# Antibody mutations against the SH3 domain-binding glutamic acid-rich-like protein

The target is the SH3 domain-binding glutamic acid-rich-like protein from Sedentaria: MVIKVYVSLVSGNVLMKVKQEHIRRILDVKKIPYEEIDLASPMCKEEKKFMQEKLKMAEEDLPALPPQIFKDKEHRGDYDGFFHALEAEELYSYLDIDVPKHEVEYIRKLESHRA

The starting antibody Fv, with its heavy chain (HC) and light chain (LC) each numbered sequentially, is: VH: EVQLVQSGAEVKKPGASVKVSCKASGYEFKFSHIYWVRQAPGQGLEWIGEILIDSSFTNFNEKFKSRATLTVDTSTSTAYLELSSLRSEDTAVYYCARGFPFKYWGQGTLVTVSS VL: DIQMTQSPSSLSASVGDRVTITCKASQNIRNRLAWFQQKPGKAPKGLIYSASKLQSGVPSRFSGSGSGTDFTLTISSLQPEDFATYYCQQYGSDPWTFGQGTKVEIK

All structures and binding effects described here are computed predictions, not experimental measurements.

## Design 1: LC R30->L and LC R32->H

With LC R30->L and LC R32->H, both in CDR-L1, the modelled interface deteriorates sharply from the start. Originally, LC R30 forms a salt bridge with target E59 and lies against L62, while LC R32 pairs with target D78 and D80. The mutant cannot be placed reliably. Removing positive charge beside these carboxylates is a plausible cause, and the start remains the running best.

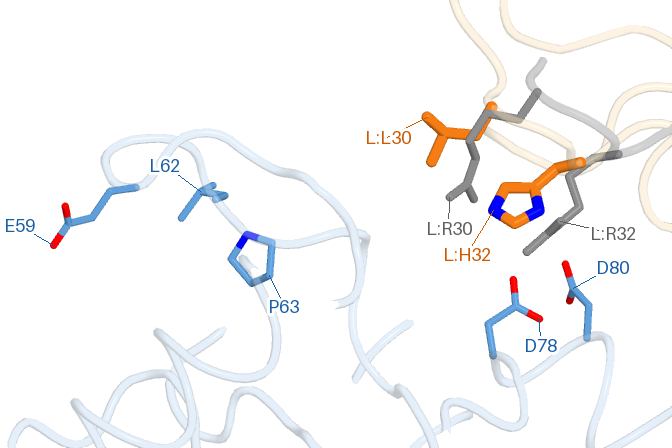
LC R30->L and LC R32->H near target E59, L62, D78 and D80, with old side chains gray, new ones orange and target residues blue. Only one of the repeated predictions is pictured each time, with dashes for its possible hydrogen bonds; the text follows the consensus of the predictions, so the two can differ.

## Design 2: HC F31->Y

HC F31->Y, in CDR-H1, has an essentially neutral predicted effect. Either ring rests on the target's helical I26 and V29, and the backbone hydrogen bond to target H22 persists. The hydroxyl adds no evident contact, so phenylalanine stays.

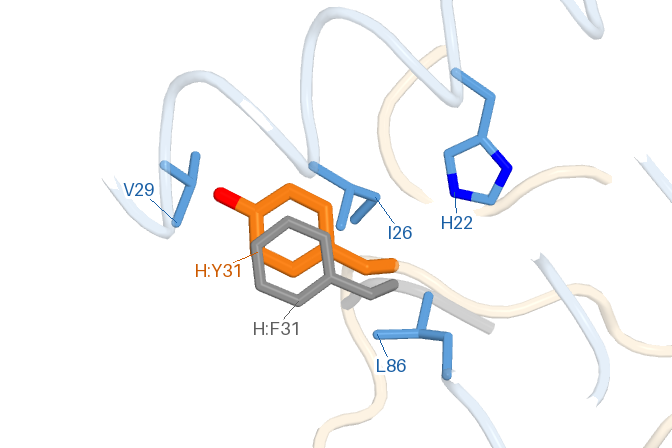
HC F31->Y with target H22, I26, V29 and L86.

## Design 3: HC S55->G and LC Y91->H

Combining HC S55->G in CDR-H2 with LC Y91->H in CDR-L3 is far inferior by the score. In the running best, HC S55 only grazes target R25, and LC Y91 sits against target D80. The mutant has no trustworthy binding mode. Glycine may loosen its loop, or the smaller ring may fit poorly against D80. Neither mutation is kept.

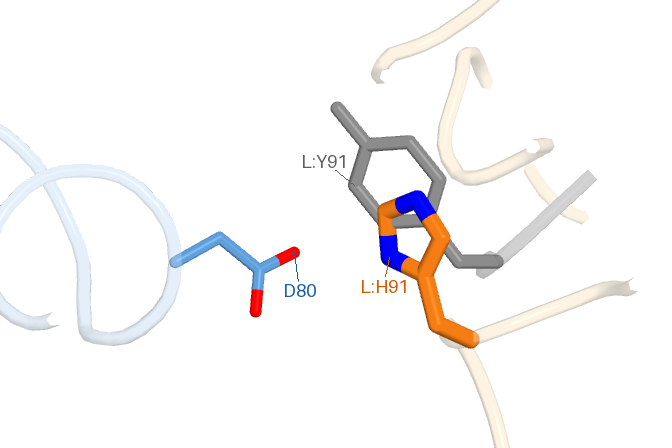
LC Y91->H beside target D80.

## Design 4: HC D54->Y

HC D54->Y, in CDR-H2, is predicted to destabilize the complex greatly. The aspartate lies against target R25 and forms a salt bridge with it, whereas tyrosine leaves the antibody's position uncertain. A bulky ring may be hard to accommodate among these neighbors, particularly with the charge pairing gone. The running best is unchanged.

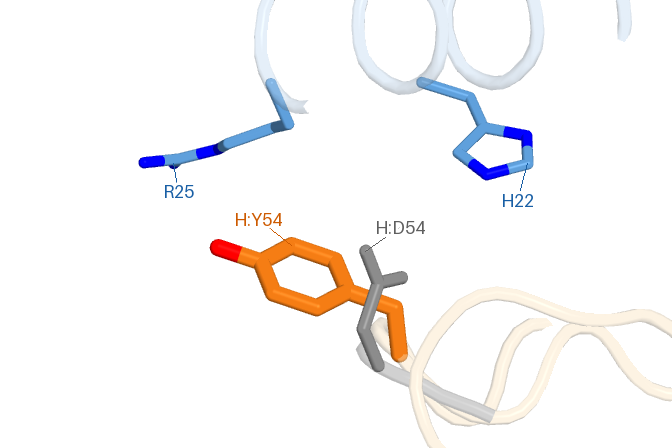
HC D54->Y near target H22 and R25.

## Design 5: HC L52->M and LC R32->W

The modelled interaction gets much weaker with HC L52->M in CDR-H2 and LC R32->W. HC L52 ordinarily touches target H22, and LC R32 bridges to target D78 and D80, but this mutant yields no dependable complex. Putting a large neutral ring beside the acids is the more obvious suspect, although methionine may also contribute. Both are discarded.

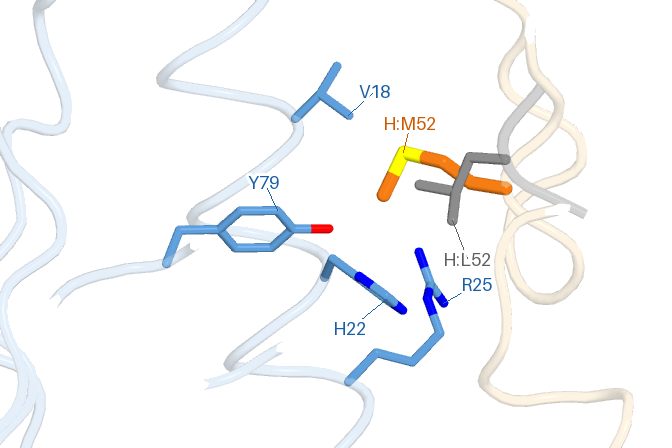
HC L52->M among target V18, H22, R25 and Y79.

## Design 6: HC F100->H and LC R30->Y

For HC F100->H in CDR-H3 together with LC R30->Y, the predicted effect is positive. Histidine keeps the phenylalanine's contacts with target D80, F83 and H84, and adds backbone and side-chain hydrogen bonding to H84. Tyrosine gives up the salt bridge to target E59 but spreads across the target loop at D61, L62 and P63.

Nearby, LC N31 gains a backbone-to-backbone hydrogen bond with target D61, LC K53 pairs with target E60, and LC R32 settles against target D80. The ring at LC 30 may help seat the loop, though the gain belongs to the two mutations jointly. This design becomes the running best.

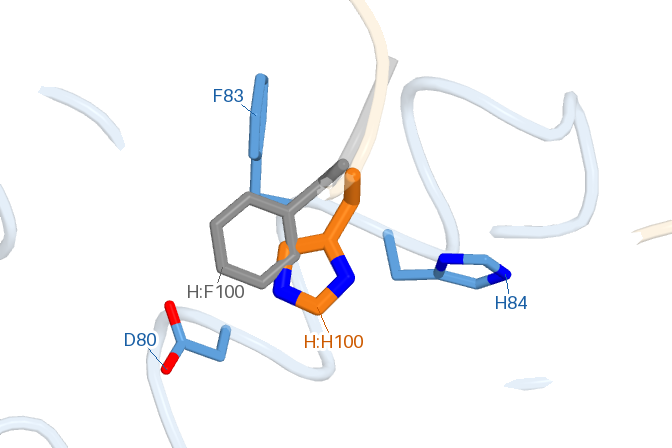
HC F100->H against target D80, F83 and H84.

## Design 7: HC Y35->M

HC Y35->M, in CDR-H1, has a strongly negative predicted effect. The tyrosine makes only marginal contact with target F83, yet methionine leaves no credible binding mode. Direct contacts do not explain this; the ring may support the surrounding antibody loops. Tyrosine is retained.

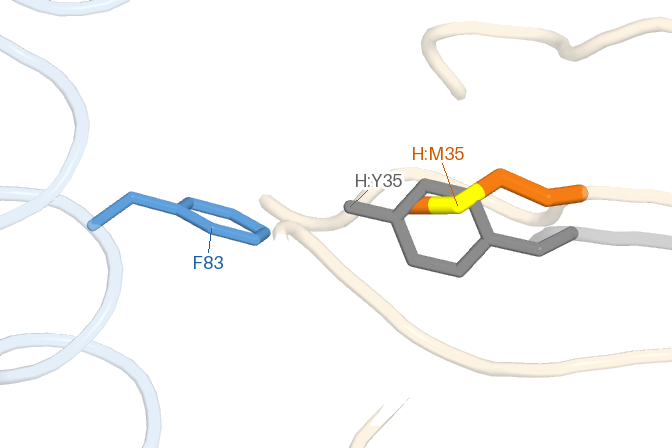
HC Y35->M near target F83.

## Design 8: LC Y30->I and LC R32->L

LC Y30->I with LC R32->L proves far inferior to the running best by the score. The pair removes both the ring covering target D61, L62 and P63 and the charge that engages target D78 and D80, and the complex can no longer be modelled reliably. Branched aliphatic side chains offer neither a flat face nor a counterion, so either loss could matter. Both are dropped.

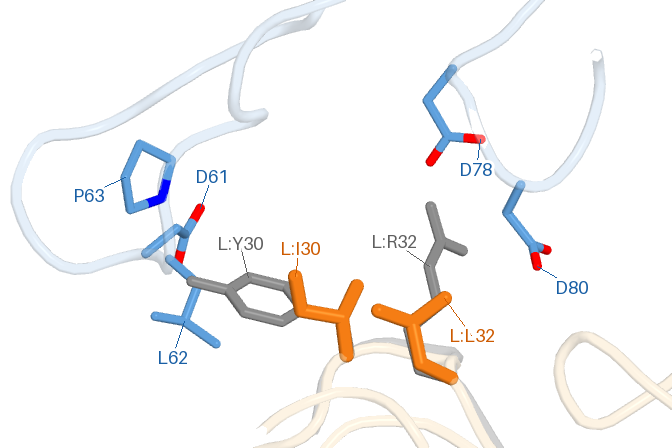
LC Y30->I and LC R32->L beside target D61, L62, P63, D78 and D80.

## Design 9: HC G99->N and LC R32->N

When HC G99->N in CDR-H3 accompanies LC R32->N, the modelled interface deteriorates severely. The glycine only brushes target F83 and E87, while the arginine pairs with target D78 and D80. The mutant's placement is unresolved. Asparagine cannot supply the arginine's charge or reach, and any side chain at HC 99 might crowd the loop. The running best stands.

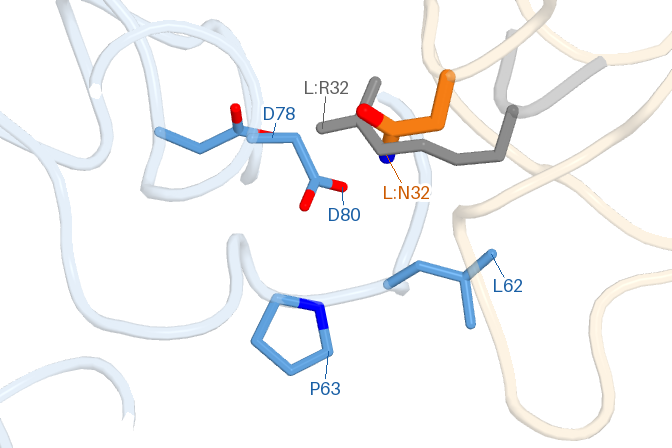
LC R32->N near target L62, P63, D78 and D80.

## Design 10: HC H100->R and LC Y30->R

HC H100->R and LC Y30->R together make the modelled interaction weaker. HC R100 gains a salt bridge to target D80 and keeps the backbone hydrogen bond to H84, but loses the side-chain contacts with H84 and approaches the like charge of target K19. LC R30 pairs with target E60 and D78 but leaves D61 and P63. The links from LC N31 to target D61 and from LC K53 to target E60 also disappear.

The new salt bridges apparently do not compensate, even on an acidic surface. Neither arginine is adopted.

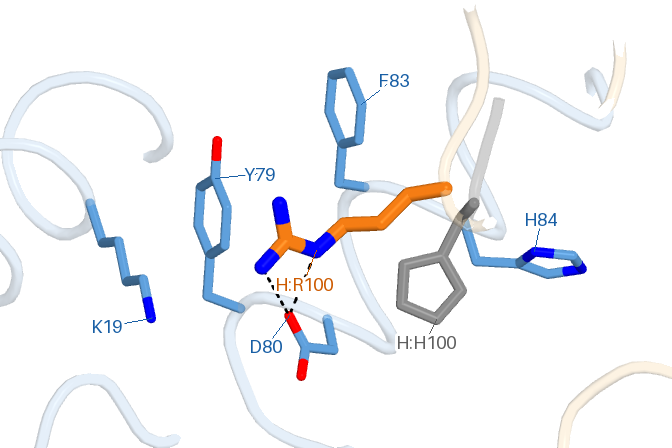
HC H100->R among target K19, Y79, D80, F83 and H84.

## Design 11: LC Y30->L and LC Q55->T

LC Y30->L, paired with LC Q55->T in CDR-L2, is predicted to destabilize the complex substantially and is set aside. No convincing arrangement emerges for the mutant. In the running best, LC Q55 has only slight contact with target H84, whereas LC Y30 covers target D61, L62 and P63. Losing the ring seems the likelier cause, though the mutations are not separated.

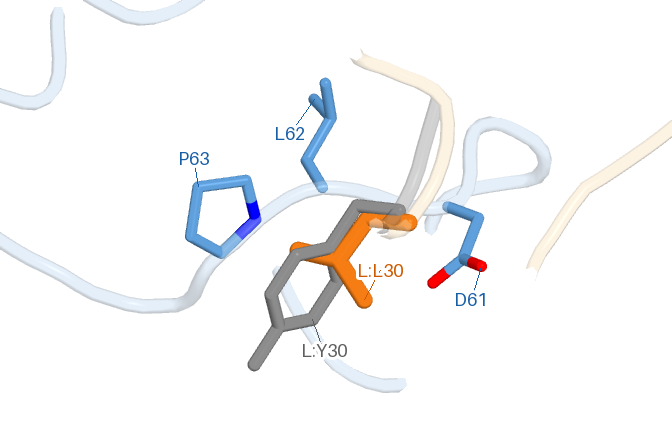
LC Y30->L, laid onto the earlier design's pose, with target D61, L62 and P63.

## Design 12: LC R32->K

With LC R32->K alone, the modelled interface improves. Lysine preserves the salt bridges to target D78 and D80 and the close fit against D80, and it also touches target P63. Its slimmer tip may suit the space better than a broad guanidinium group. Every design with H, W, L or N here fares badly, consistent with a need for positive charge, although each also carries another mutation. Lysine joins the running best.

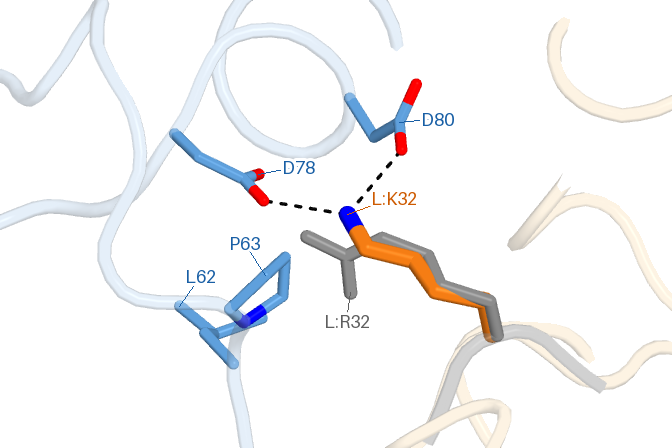
LC R32->K with target L62, P63, D78 and D80.

## Design 13: HC L52->Y and HC D54->L

HC L52->Y and HC D54->L leave the modelled interaction about as strong as before. Position 52 trades target H22 for V18, and HC H33 picks up contact with H22. HC L54 lies against target R25 without a salt bridge.

That bridge therefore appears dispensable in this combination, which suggests that the poor result for HC D54->Y involves shape as well as charge. The pair is not carried forward.

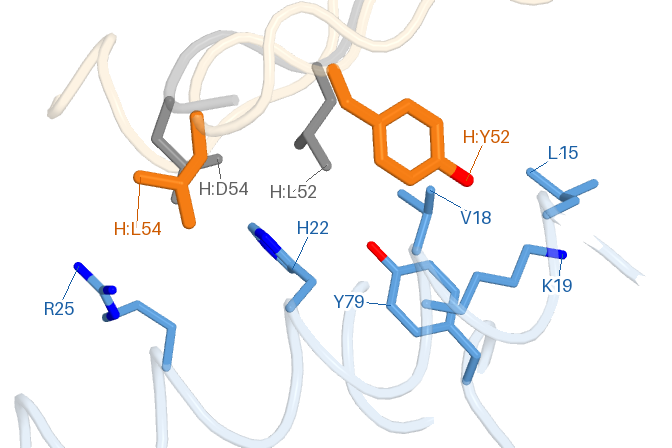
HC L52->Y and HC D54->L near target V18, H22, R25 and Y79.

## Design 14: HC F31->Y

On the current running best, HC F31->Y again makes no appreciable difference to the score. Contacts with target I26 and V29 and the backbone hydrogen bond to H22 are the same with either residue. The shared ring seems sufficient, and phenylalanine remains.

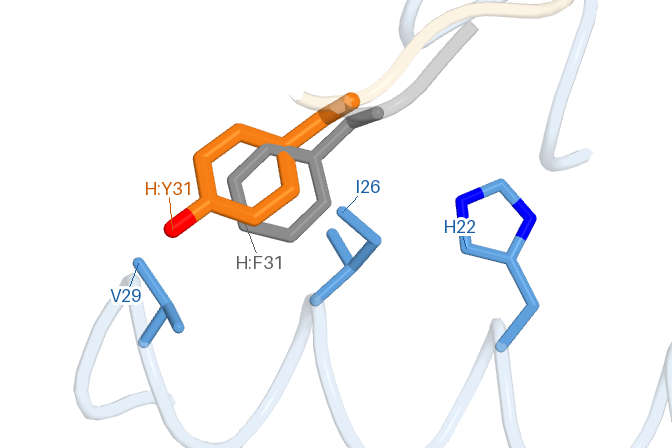
HC F31->Y beside target H22, I26 and V29.

## Design 15: LC Y30->N

The predicted effect of LC Y30->N is negative. Where tyrosine spans target D61, L62 and P63, asparagine hardly reaches L62. LC N28 gains contact with L62, but LC N31 loses its hydrogen bond to target D61, LC K32 leaves target P63, and LC K53 loses its salt bridge to target E60. This single mutation supports the idea that the ring holds a wider network in place. Tyrosine stays.

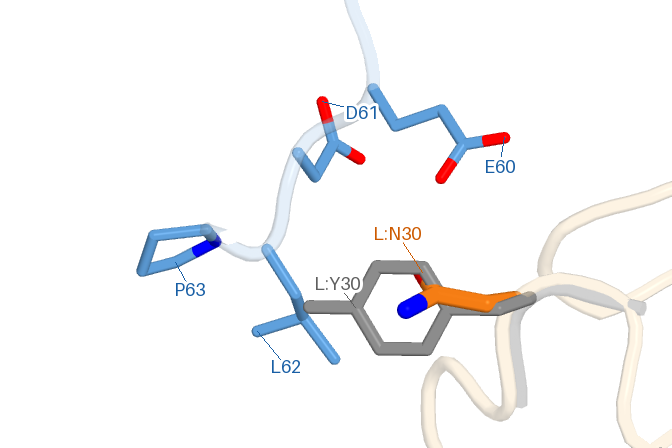
LC Y30->N facing target E60, D61, L62 and P63.

## Design 16: HC H33->W and LC Y30->W

HC H33->W in CDR-H1, combined with LC Y30->W, is superior by the score. HC W33 keeps the histidine's hydrogen bond to target Y79 and its contact with F83, and extends to V18. Indole suits such a site because it combines a broad nonpolar face with a hydrogen-bond donor. LC W30 covers target D61, L62 and P63 as tyrosine does, and HC E28 gains a salt bridge with target K30. The two tryptophans' contributions cannot be separated, and both enter the running best.

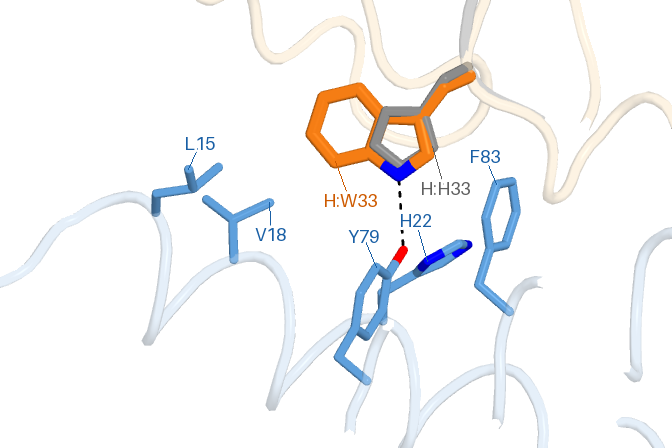
HC H33->W among target L15, V18, H22, Y79 and F83.

## The resulting design

Design 16 is the best overall, carrying HC H33->W, HC F100->H, LC R30->W and LC R32->K. It is far superior to the start by the score, and its interface is predicted with confidence.

Its sequence is: VH: EVQLVQSGAEVKKPGASVKVSCKASGYEFKFSWIYWVRQAPGQGLEWIGEILIDSSFTNFNEKFKSRATLTVDTSTSTAYLELSSLRSEDTAVYYCARGHPFKYWGQGTLVTVSS VL: DIQMTQSPSSLSASVGDRVTITCKASQNIWNKLAWFQQKPGKAPKGLIYSASKLQSGVPSRFSGSGSGTDFTLTISSLQPEDFATYYCQQYGSDPWTFGQGTKVEIK

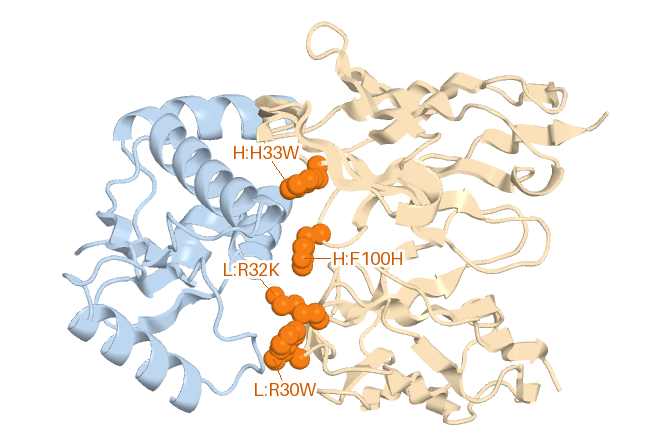
The whole final complex, with the target pale blue, the binder pale orange and side chains that differ from the start as orange spheres.

## What this target wants from a binder

On the light chain, the predictions favor a large aromatic residue at LC 30, laid across the target's D61, L62 and P63 loop. They also favor a positive charge at LC 32 for target D78 and D80, with lysine ahead of arginine. LC N31 and LC K53 complete this network at target D61 and E60.

Against the target's helices, the favored design uses rings: HC W33 at V18, Y79 and F83, HC H100 at D80, F83 and H84, and HC F31 at I26 and V29, where tyrosine does about as well. HC F57 covers target V14, L15 and V18, and HC R98 pairs with target E87, although neither position is varied.

The predictions argue against neutral residues at LC 32, small or aliphatic ones at LC 30, and arginines at HC 100 and LC 30 together, though much of this evidence comes from paired mutations. HC D54->Y and HC Y35->M are each strongly disfavored alone, and the latter shows that even a residue with little target contact can matter to the modelled complex.